Antibody variants against an HTH cro/C1-type domain-containing protein

The target was an HTH cro/C1-type domain-containing protein, with this sequence: MVKCHLSRLLGERKLKISDVVRETGINRGTLTRLYHETAQRVELKDLETICRYLNCQVEDLLEIQNDPEG

The starting antibody Fv, numbered sequentially along each chain, was: VH: EVQLVESGGGLVQPGGSLRLSCAASGFTISNYYMNWVRQAPGKGLEWVGEIDTDPDDVTTHYAESVKGRFTISRDDSKNSLYLQMNSLKTEDTAVYYCARIAYFIGDDYSDYGRDDPWGQGTTVTVSS VL: DIVMTQTPLSLSVTPGQPASISCKSSQSLERTDGTIALNWVLQKPGQSPQRLIYELSNRASGVPDRFSGSGSGTDFTLKISRVEAEDVGVYYCMQDFLHPTFGQGTKLEIK

Computed backbone of the complex, before any changes:
């Protein structure tokens, strides 16, 4: 499954969802869904914008995790 | 049909406390940012605070004028929103509205923004 | 906080005539997806607020087509093509780019 690390990355930097909205202009609902891991899709443009803002790579934000048995 | 019904308003002395309730029907309250908005007599609308949709670790945000004195909570089993108001001041006198402000947090965007219900309001009067 | 400034604060209109209300935001309300986080809310006398317009120009359910919203960047306008008696009330612009903030309100009256 795909794990989204947005909540951890913001927490490490002491940032709030509102800071990301203010600085990037990404829809608050989009960031909220990513933060709470309820998103079913994400635009590639938003991935780039988030990663540039956080100074990270896409693989730092999104991780394919092994199943618990594998 | 979507409805919000506020209750719990009344007359209280400065320094007192009140708890407002907002019962929701026709939608699931935990799928939305829910808000309290107030309106002082003869004045405009002022945002008071909001509550996030997190089912396990509820995040709340407040206007600076009420931070530390007001607490928003919700009971998902009763589909209800609450505002606990402590250390009340005369400037807190207002009609308090419960409002769904237009973020649908789930996957389905089809009805996003069609109706944003507000409650009828409940009056809080803080005077000595 | 995003400051919303409305003009005029009061408006008196002859029935059947057009009305126009301006709103200015302290920053752009445009999101990366091209939507604009600007709303118009009406509070009729003795009633709760109700949304008229969302995302700049979309009418909420049941709102007559004589109401229209427009604007760009930080400058927004609500127009009523023909004012009717039922349109009396206070109109607020509201942003939901972040947590909501409201303009001061424009009281519309019939003369």
């Amino acid at each position: 499954m795909v794990k989204c690390h947005l909540s951890r990355l913001l927490g490490e930097r002491k940032l709030k969802i509102s800071d990301v909205v203010r600085e990037t202009g990404i829809n608050r609902g989009t960031l909220t869904r990513l933060y709470h891991e309820t998103a079913q899709r994400v635009e590639l443009k938003d991935l780039e914008t988030i990663c540039r803002y956080l100074n990270c790579q896409v693989e730092d934000l999104l991780e394919i995790q092994n199943d618990p048995e594998g | 049909e979507v409805q919000l019904v506020e209750s719990g308003g009344g007359l209280v002395q400065p320094g007192g406390s009140l708890r407002l309730s907002c019962a929701a029907s026709g939608f699931t309250i935990s799928n939305y940012y829910m808000n309290w908005v107030r309106q002082a007599p003869g004045k405009g609308l002022e945002w008071v605070g909001e509550i996030d949709t997190d089912p396990d670790d509820v995040t709340t945000h407040y206007a600076e004028s009420v931070k530390g004195r007001f607490t928003i909570s919700r009971d998902d089993s009763k589909n209800s929103l609450y505002l606990q108001m402590n250390s009340l001041k005369t400037e807190d006198t207002a009609v308090y509205y419960c409002a769904r402000i237009a973020y649908f947090i789930g996957d389905d965007y089809s009805d996003y923004g069609r109706d944003d219900p507000w409650g009828q309001g409940t009056t809080v009067t803080v005077s000595s | 906080d995003i400051v919303m400034t409305q003009t005029p604060l009061s408006l008196s209109v002859t029935p059947g005539q057009p009305a126009s209300i301006s709103c200015k935001s302290s920053q752009s309300l445009e999101r990366t997806d091209g939507t604009i986080a600007l709303n118009w809310v009406l509070q009729k006398p003795g009633q709760s607020p109700q949304r008229l317009i969302y995302e700049l120009s979309n009418r909420a359910s049941g709102v007559p087509d004589r109401f229209s919203g427009s604007g760009s960047g930080t400058d927004f306008t609500l127009k009523i093509s023909r004012v009717e008696a039922e349109d009396v009330g206070v109109y607020y612009c509201m942003q939901d780019f972040l947590h909501p903030t409201f303009g001061q309100g424009t009281k519309l009256e019939i003369k």

All structures and binding effects here were computed, not measured, and could be mistaken.

Round 1. Against the starting design, heavy D107Q likely tied on predicted binding. The aspartate in CDR-H3 had rested against target Q40, while the glutamine made a hydrogen bond to the backbone of target T38 instead. Swapping one loop contact for another seemed an even trade, and the starting design remained the current lead.

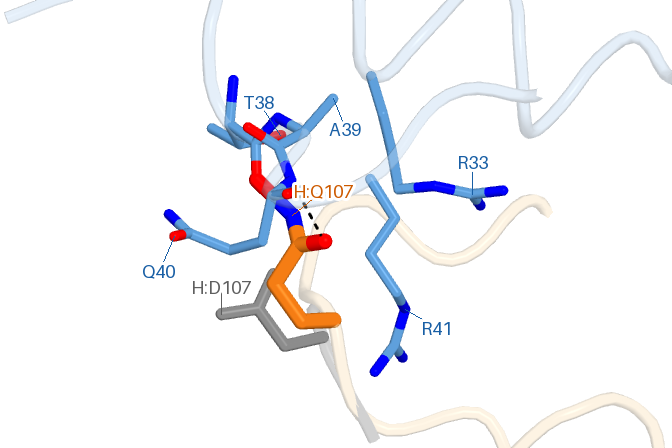
Heavy D107Q, with the old side chain in gray, the new one in orange, and target residues including T38 and Q40 in blue. Here and below, any dashes link polar atoms that lie close in one sampled model; the text counts only contacts that most of the models share.

Round 2. As for heavy Y33N, the antibody ended up with worse predicted binding. The tyrosine in CDR-H1 had packed against target R28 and T32 and hydrogen-bonded to T32. The variant could not be placed reliably on the target, but a short amide would plausibly lack the reach and surface to cover that stretch of helix.

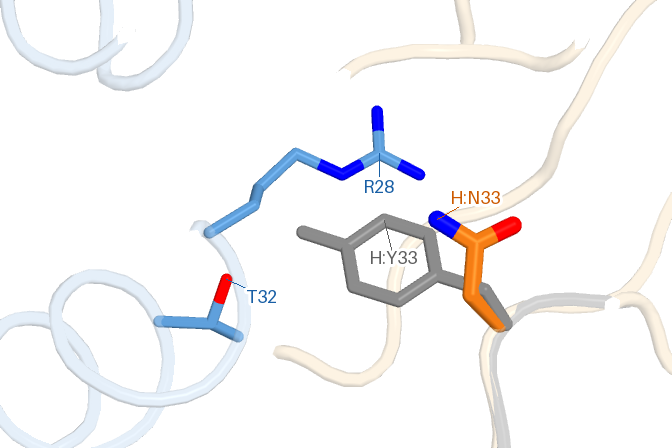
Heavy Y33N laid onto the earlier design's pose, beside target R28 and T32.

Round 3. Relative to the current lead, heavy D52L and D54N with light F97S and L98F were predicted to disfavor complex formation. The heavy aspartates had only grazed target H36, whereas light F97 had covered target V21 and G25, and light L98 target S18 and V21. Disturbing this nonpolar packing was a possible cause, though without a dependable pose no single mutation could be blamed.

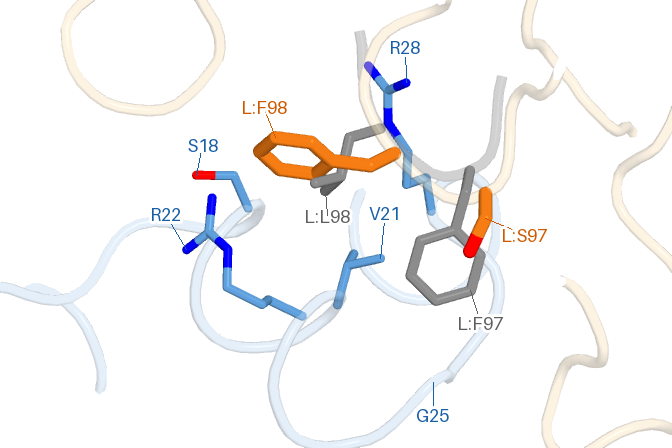
Light L98F and F97S near target S18, V21 and G25.

Round 4. Heavy G113A with light R31L, T32S and F97L amounted to a large downgrade in predicted binding. Heavy G113 had no stable contact. Light R31 had leaned on target N27, light T32 had hydrogen-bonded to target D46 and the G25 backbone, and light F97 had covered target V21. The variant's pose was uncertain, so what each replacement did remained unknown.

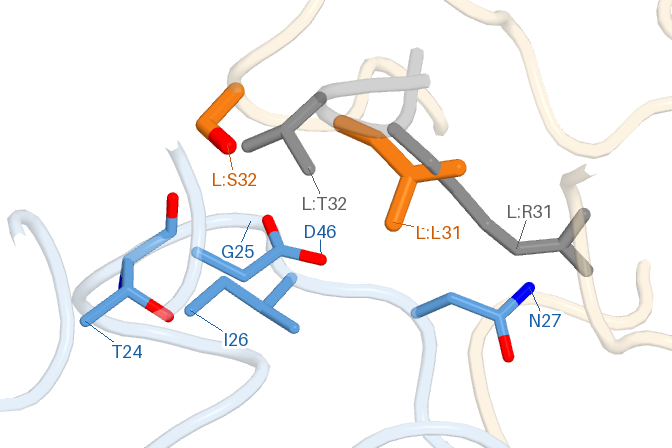
Light T32S and R31L near target G25, I26, N27 and D46.

Round 5. Against the current lead, heavy E50Y lost heavily on predicted binding. This CDR-H2 glutamate had formed a salt bridge with target R28. No trustworthy pose emerged for the variant, but a neutral, bulky tyrosine cannot supply the same charge pairing, which suggested that the arginine needed its acidic partner.

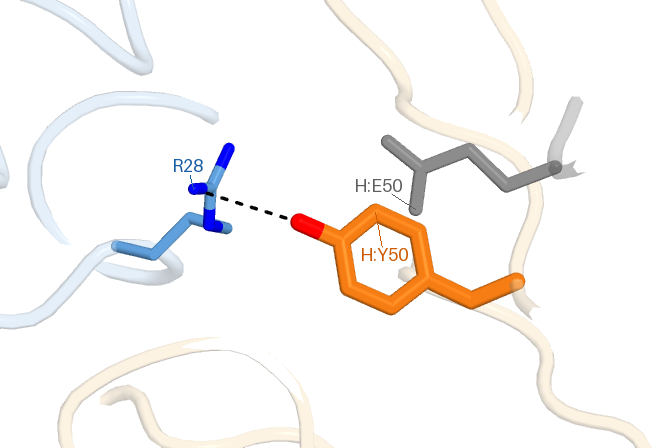
Heavy E50Y beside target R28.

Round 6. With light R31Y, the antibody ended up binding far better in the predictions, and this became the current lead. The CDR-L1 arginine had packed against target N27, and the tyrosine covered target I26 as well, probably a better match for a flat ring. Elsewhere, light D33 gained a hydrogen bond to target N27, heavy I105 met target H36, and heavy D108 formed a salt bridge with target R41. Light T32 gave up contacts with target I26 and D46, as did light F97 with target G25.

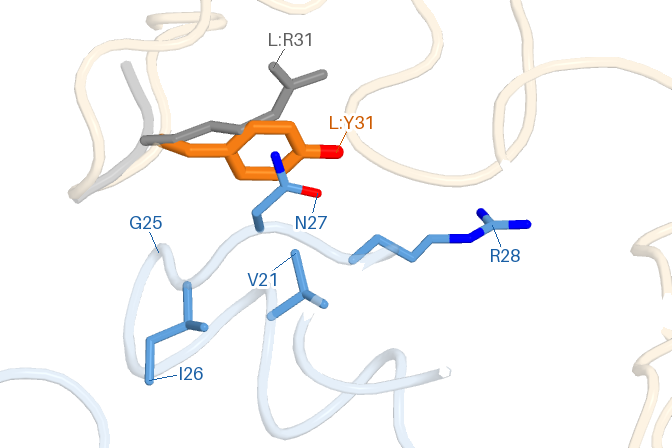
Light R31Y beside target G25, I26 and N27.

Round 7. Relative to the current lead, light F97L seemed to strongly disfavor the modelled complex. The CDR-L3 phenylalanine had sat against target V21, which leucine hardly reached, and neighboring light L98 lost its packing against target S18. A new hydrogen bond from heavy Y109 to target R41 did not compensate. This helical patch apparently needed the larger ring.

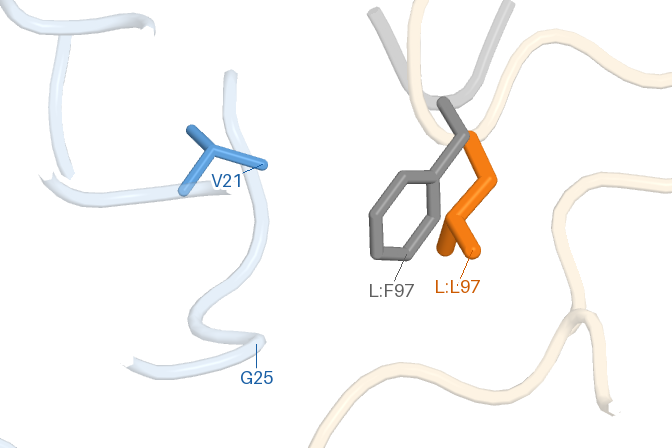
Light F97L beside target V21 and G25.

Round 8. Heavy G106Y came out as a neutral mutation for predicted binding and was set aside. The CDR-H3 glycine had just brushed target T38, and the tyrosine packed against it, while light T32 lost a backbone hydrogen bond to target K45. The added surface brought no clear net benefit.

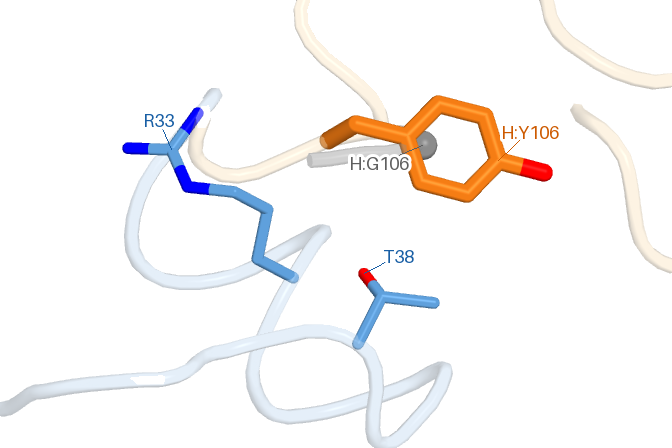
Heavy G106Y beside target R33 and T38.

Round 9. Against the current lead, heavy Y33L and Y103T with light Y31S and H99Y lost by a wide margin on predicted binding. Both heavy positions stopped packing against target T32, and heavy L33 only skimmed target R28. Light S31 kept target N27 but lost I26. Light Y99 added packing and a hydrogen bond at target S18, yet the loss of aromatic coverage elsewhere probably outweighed that.

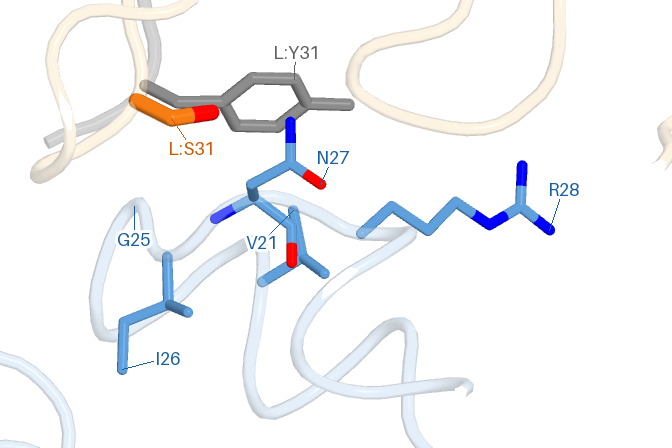
Light Y31S beside target G25, I26 and N27.

Round 10. As for light H99Y alone, the antibody ended up with better predicted binding, and the mutation joined light R31Y in the current lead. The CDR-L3 histidine had made only glancing contact with target R28, whereas the longer tyrosine hydrogen-bonded to target S18. Light L98 also settled against target R28, although heavy D108 lost its salt bridge to target R41. Round 9 had thus hidden a useful mutation within a losing group.

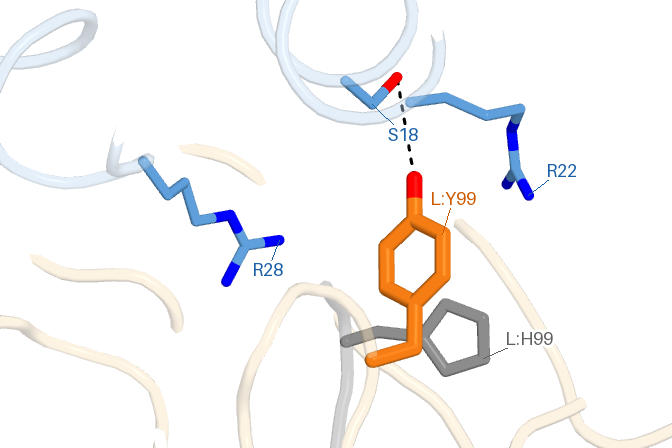
Light H99Y near target S18, R22 and R28.

Round 11. Relative to the updated lead, heavy G106Y seemed to leave predicted complex formation unaffected. Glycine had lightly touched target R33, and tyrosine did little more at target R33 and T38. Nearby heavy F104 picked up packing against target T32, but the current lead stayed as it was.

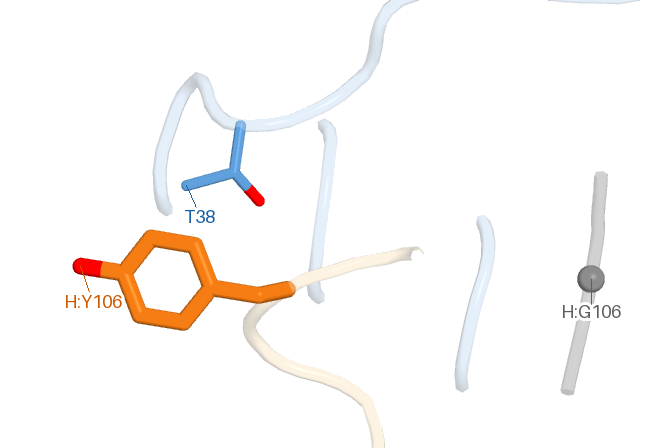
Heavy G106Y beside target T38, with the old binder laid onto the new pose.

Round 12. Heavy F104G was best read as neutral for predicted binding, and the current lead was kept. This CDR-H3 phenylalanine had scarcely met target R33, and glycine stayed just within reach of target T32 and R33. Unlike light F97, this ring appeared to do little at the interface, which would explain why it could go at no evident cost.

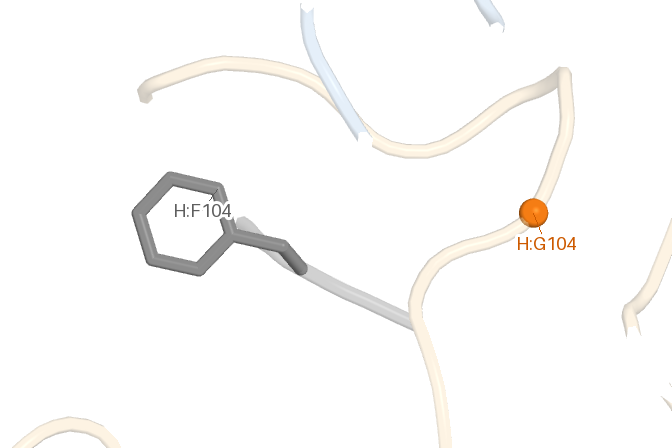
Heavy F104G with the old binder laid onto the new pose and no target residue close enough to draw.

Round 13. Against the current lead, heavy T53N, F104G and D108E with light Y31N lost badly on predicted binding. Heavy N53 preserved a hydrogen bond to target H36, and heavy F104G had been neutral alone. Heavy E108, despite keeping the charge, lost the salt bridge to target R33 and the bond to the target Q40 backbone. Light N31 hydrogen-bonded to target G25 and N27 but left I26 uncovered. Either of these last two mutations could have been costly.

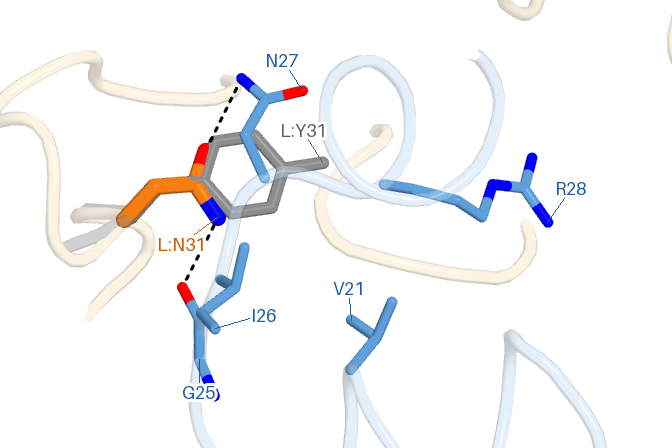
Light Y31N beside target G25, I26 and N27.

Round 14. With heavy Y33L, the antibody ended up binding far worse in the predictions. Leucine barely reached target R28 and lost the tyrosine's packing and hydrogen bond at target T32. The salt bridge from heavy D57 to target K16 also disappeared. Together with round 2, this suggested that neither a small polar group nor an aliphatic one could stand in for the ring and its hydroxyl.

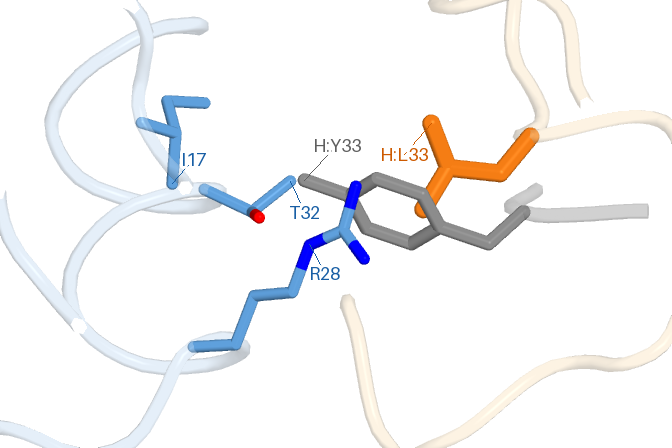
Heavy Y33L near target I17, R28 and T32.

Round 15. Relative to the current lead, light Y31Q was predicted to disfavor complex formation. Glutamine stayed against target N27 but not I26, and light D33 lost its hydrogen bond to target N27, though light F97 regained target G25. Like the original arginine, a flexible polar side chain seemed to fit this loop less well than tyrosine.

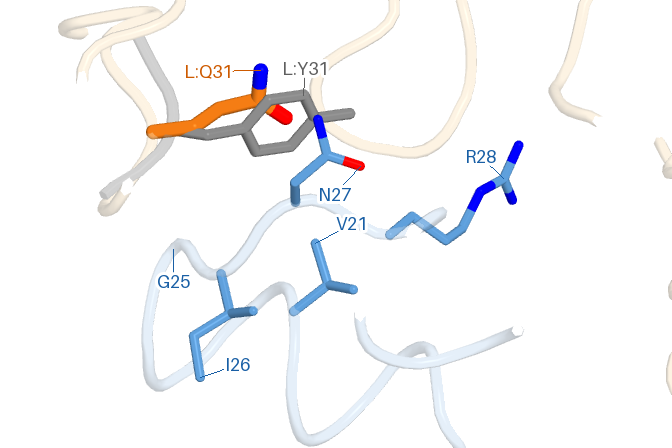
Light Y31Q beside target G25, I26 and N27.

Round 16. Heavy T53I and D108K with light Y31W and D33N added up to a steep downgrade in predicted binding. Tryptophan retained the packing against target I26 and N27, but light N33 lost the hydrogen bond to N27, and light F97 came away from target V21. Heavy I53 traded its bond to target H36 for packing. Heavy K108 made no lasting contact where aspartate had paired with target R33, possibly through charge repulsion. The effects could not be separated.

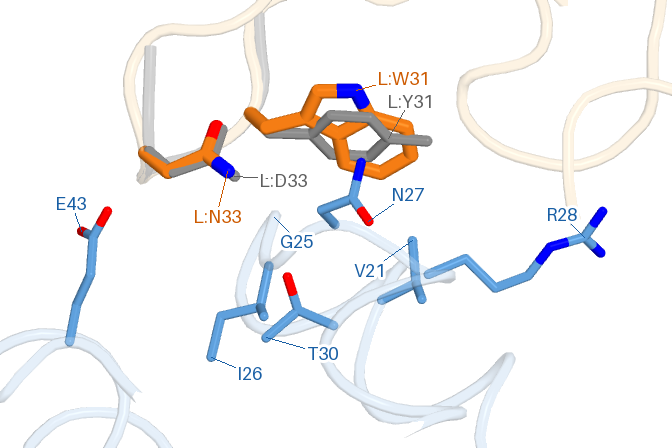
Light Y31W and D33N near target I26, N27, T30 and E43.

Round 17. Against the current lead, heavy F104G, G106Y, R114G and D115L won on predicted binding, and all four were carried forward. Heavy Y106 packed against target T38, heavy G104 stayed marginal, and heavy positions 114 and 115 had no stable target contact before or after. Heavy Y103 gained packing and a hydrogen bond at target R28 as light L98 let go of it, and heavy D107 met target R33. Since the first two mutations had each tied alone, the combination may have reshaped CDR-H3, but the contacts did not establish that.

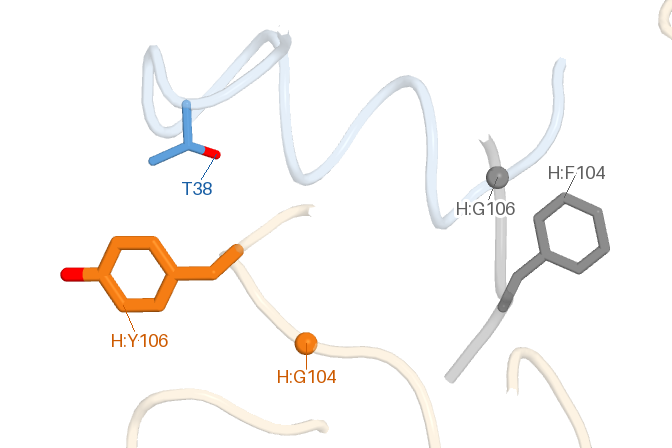
Heavy F104G and G106Y with target T38, the old binder laid onto the new pose.

Round 18. As for heavy Y33R and E50D with light L98A and Y99F, the antibody ended up with far worse predicted binding. Heavy R33 put a positive charge near target R28, while the shorter heavy D50 no longer made the salt bridge to it. Light A98 lost the packing against target S18 and V21, and light F99 lost contacts that were already faint. The poorer charge match around target R28 was a plausible contributor, though it was not tested alone.

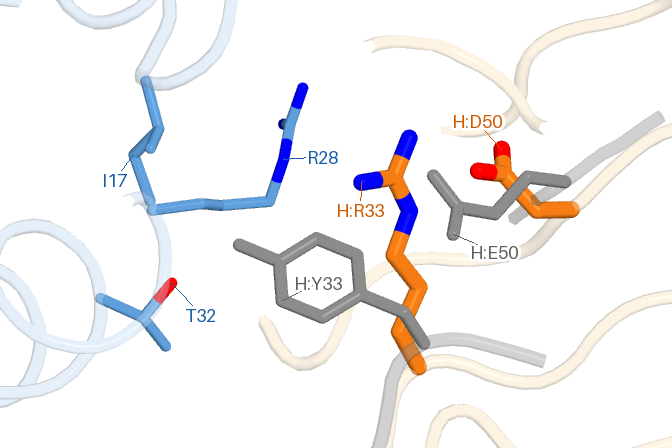
Heavy Y33R and E50D near target I17, R28 and T32.

The best design overall came from round 17 and carried light R31Y and H99Y with heavy F104G, G106Y, R114G and D115L. It ranked far above the start in predicted binding, and its interface was modelled with confidence.

Its sequence was: VH: EVQLVESGGGLVQPGGSLRLSCAASGFTISNYYMNWVRQAPGKGLEWVGEIDTDPDDVTTHYAESVKGRFTISRDDSKNSLYLQMNSLKTEDTAVYYCARIAYGIYDDYSDYGGLDPWGQGTTVTVSS VL: DIVMTQTPLSLSVTPGQPASISCKSSQSLEYTDGTIALNWVLQKPGQSPQRLIYELSNRASGVPDRFSGSGSGTDFTLKISRVEAEDVGVYYCMQDFLYPTFGQGTKLEIK

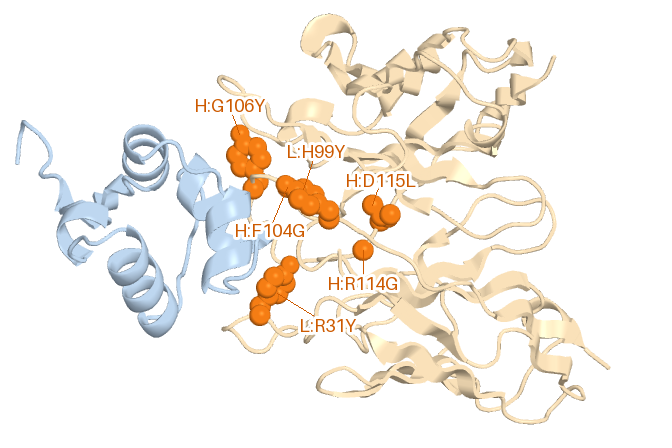
The whole final complex, with the target in pale blue, the binder in pale orange, and side chains that differ from the start as orange spheres.

The predictions favored a binder that met target R28 with both an acid and aromatic rings. Heavy E50 supplied the salt bridge, heavy Y33 spanned target R28 and T32, and heavy Y103 lay against target R28 and G29. In the light chain, they favored tyrosine at 31 over target I26 and N27, and phenylalanine at 97 against target V21, with nonpolar light L98 alongside. Tyrosine also beat histidine at light 99, although its hydrogen bond to target S18 did not persist in the final model.

Polar contacts surrounded this core, but single mutations did not establish their worth. Light T32 bonded to target G25, K45 and D46, light D33 to target N27, and heavy T53 and D54 to target H36 and Y35, respectively. Heavy D57 paired with target K16, and heavy D107 with target R41. Heavy positions 104, 106 and 107 tolerated the individual changes tried, and CDR-H3 improved the design only when several mutations came together.

The predictions argued against replacing the rings at heavy 33, light 31 or light 97 with nonaromatic side chains, and against removing the glutamate at heavy 50. More tentatively, since the evidence came from grouped mutations, they also disfavored positive charges facing target R28 or R33.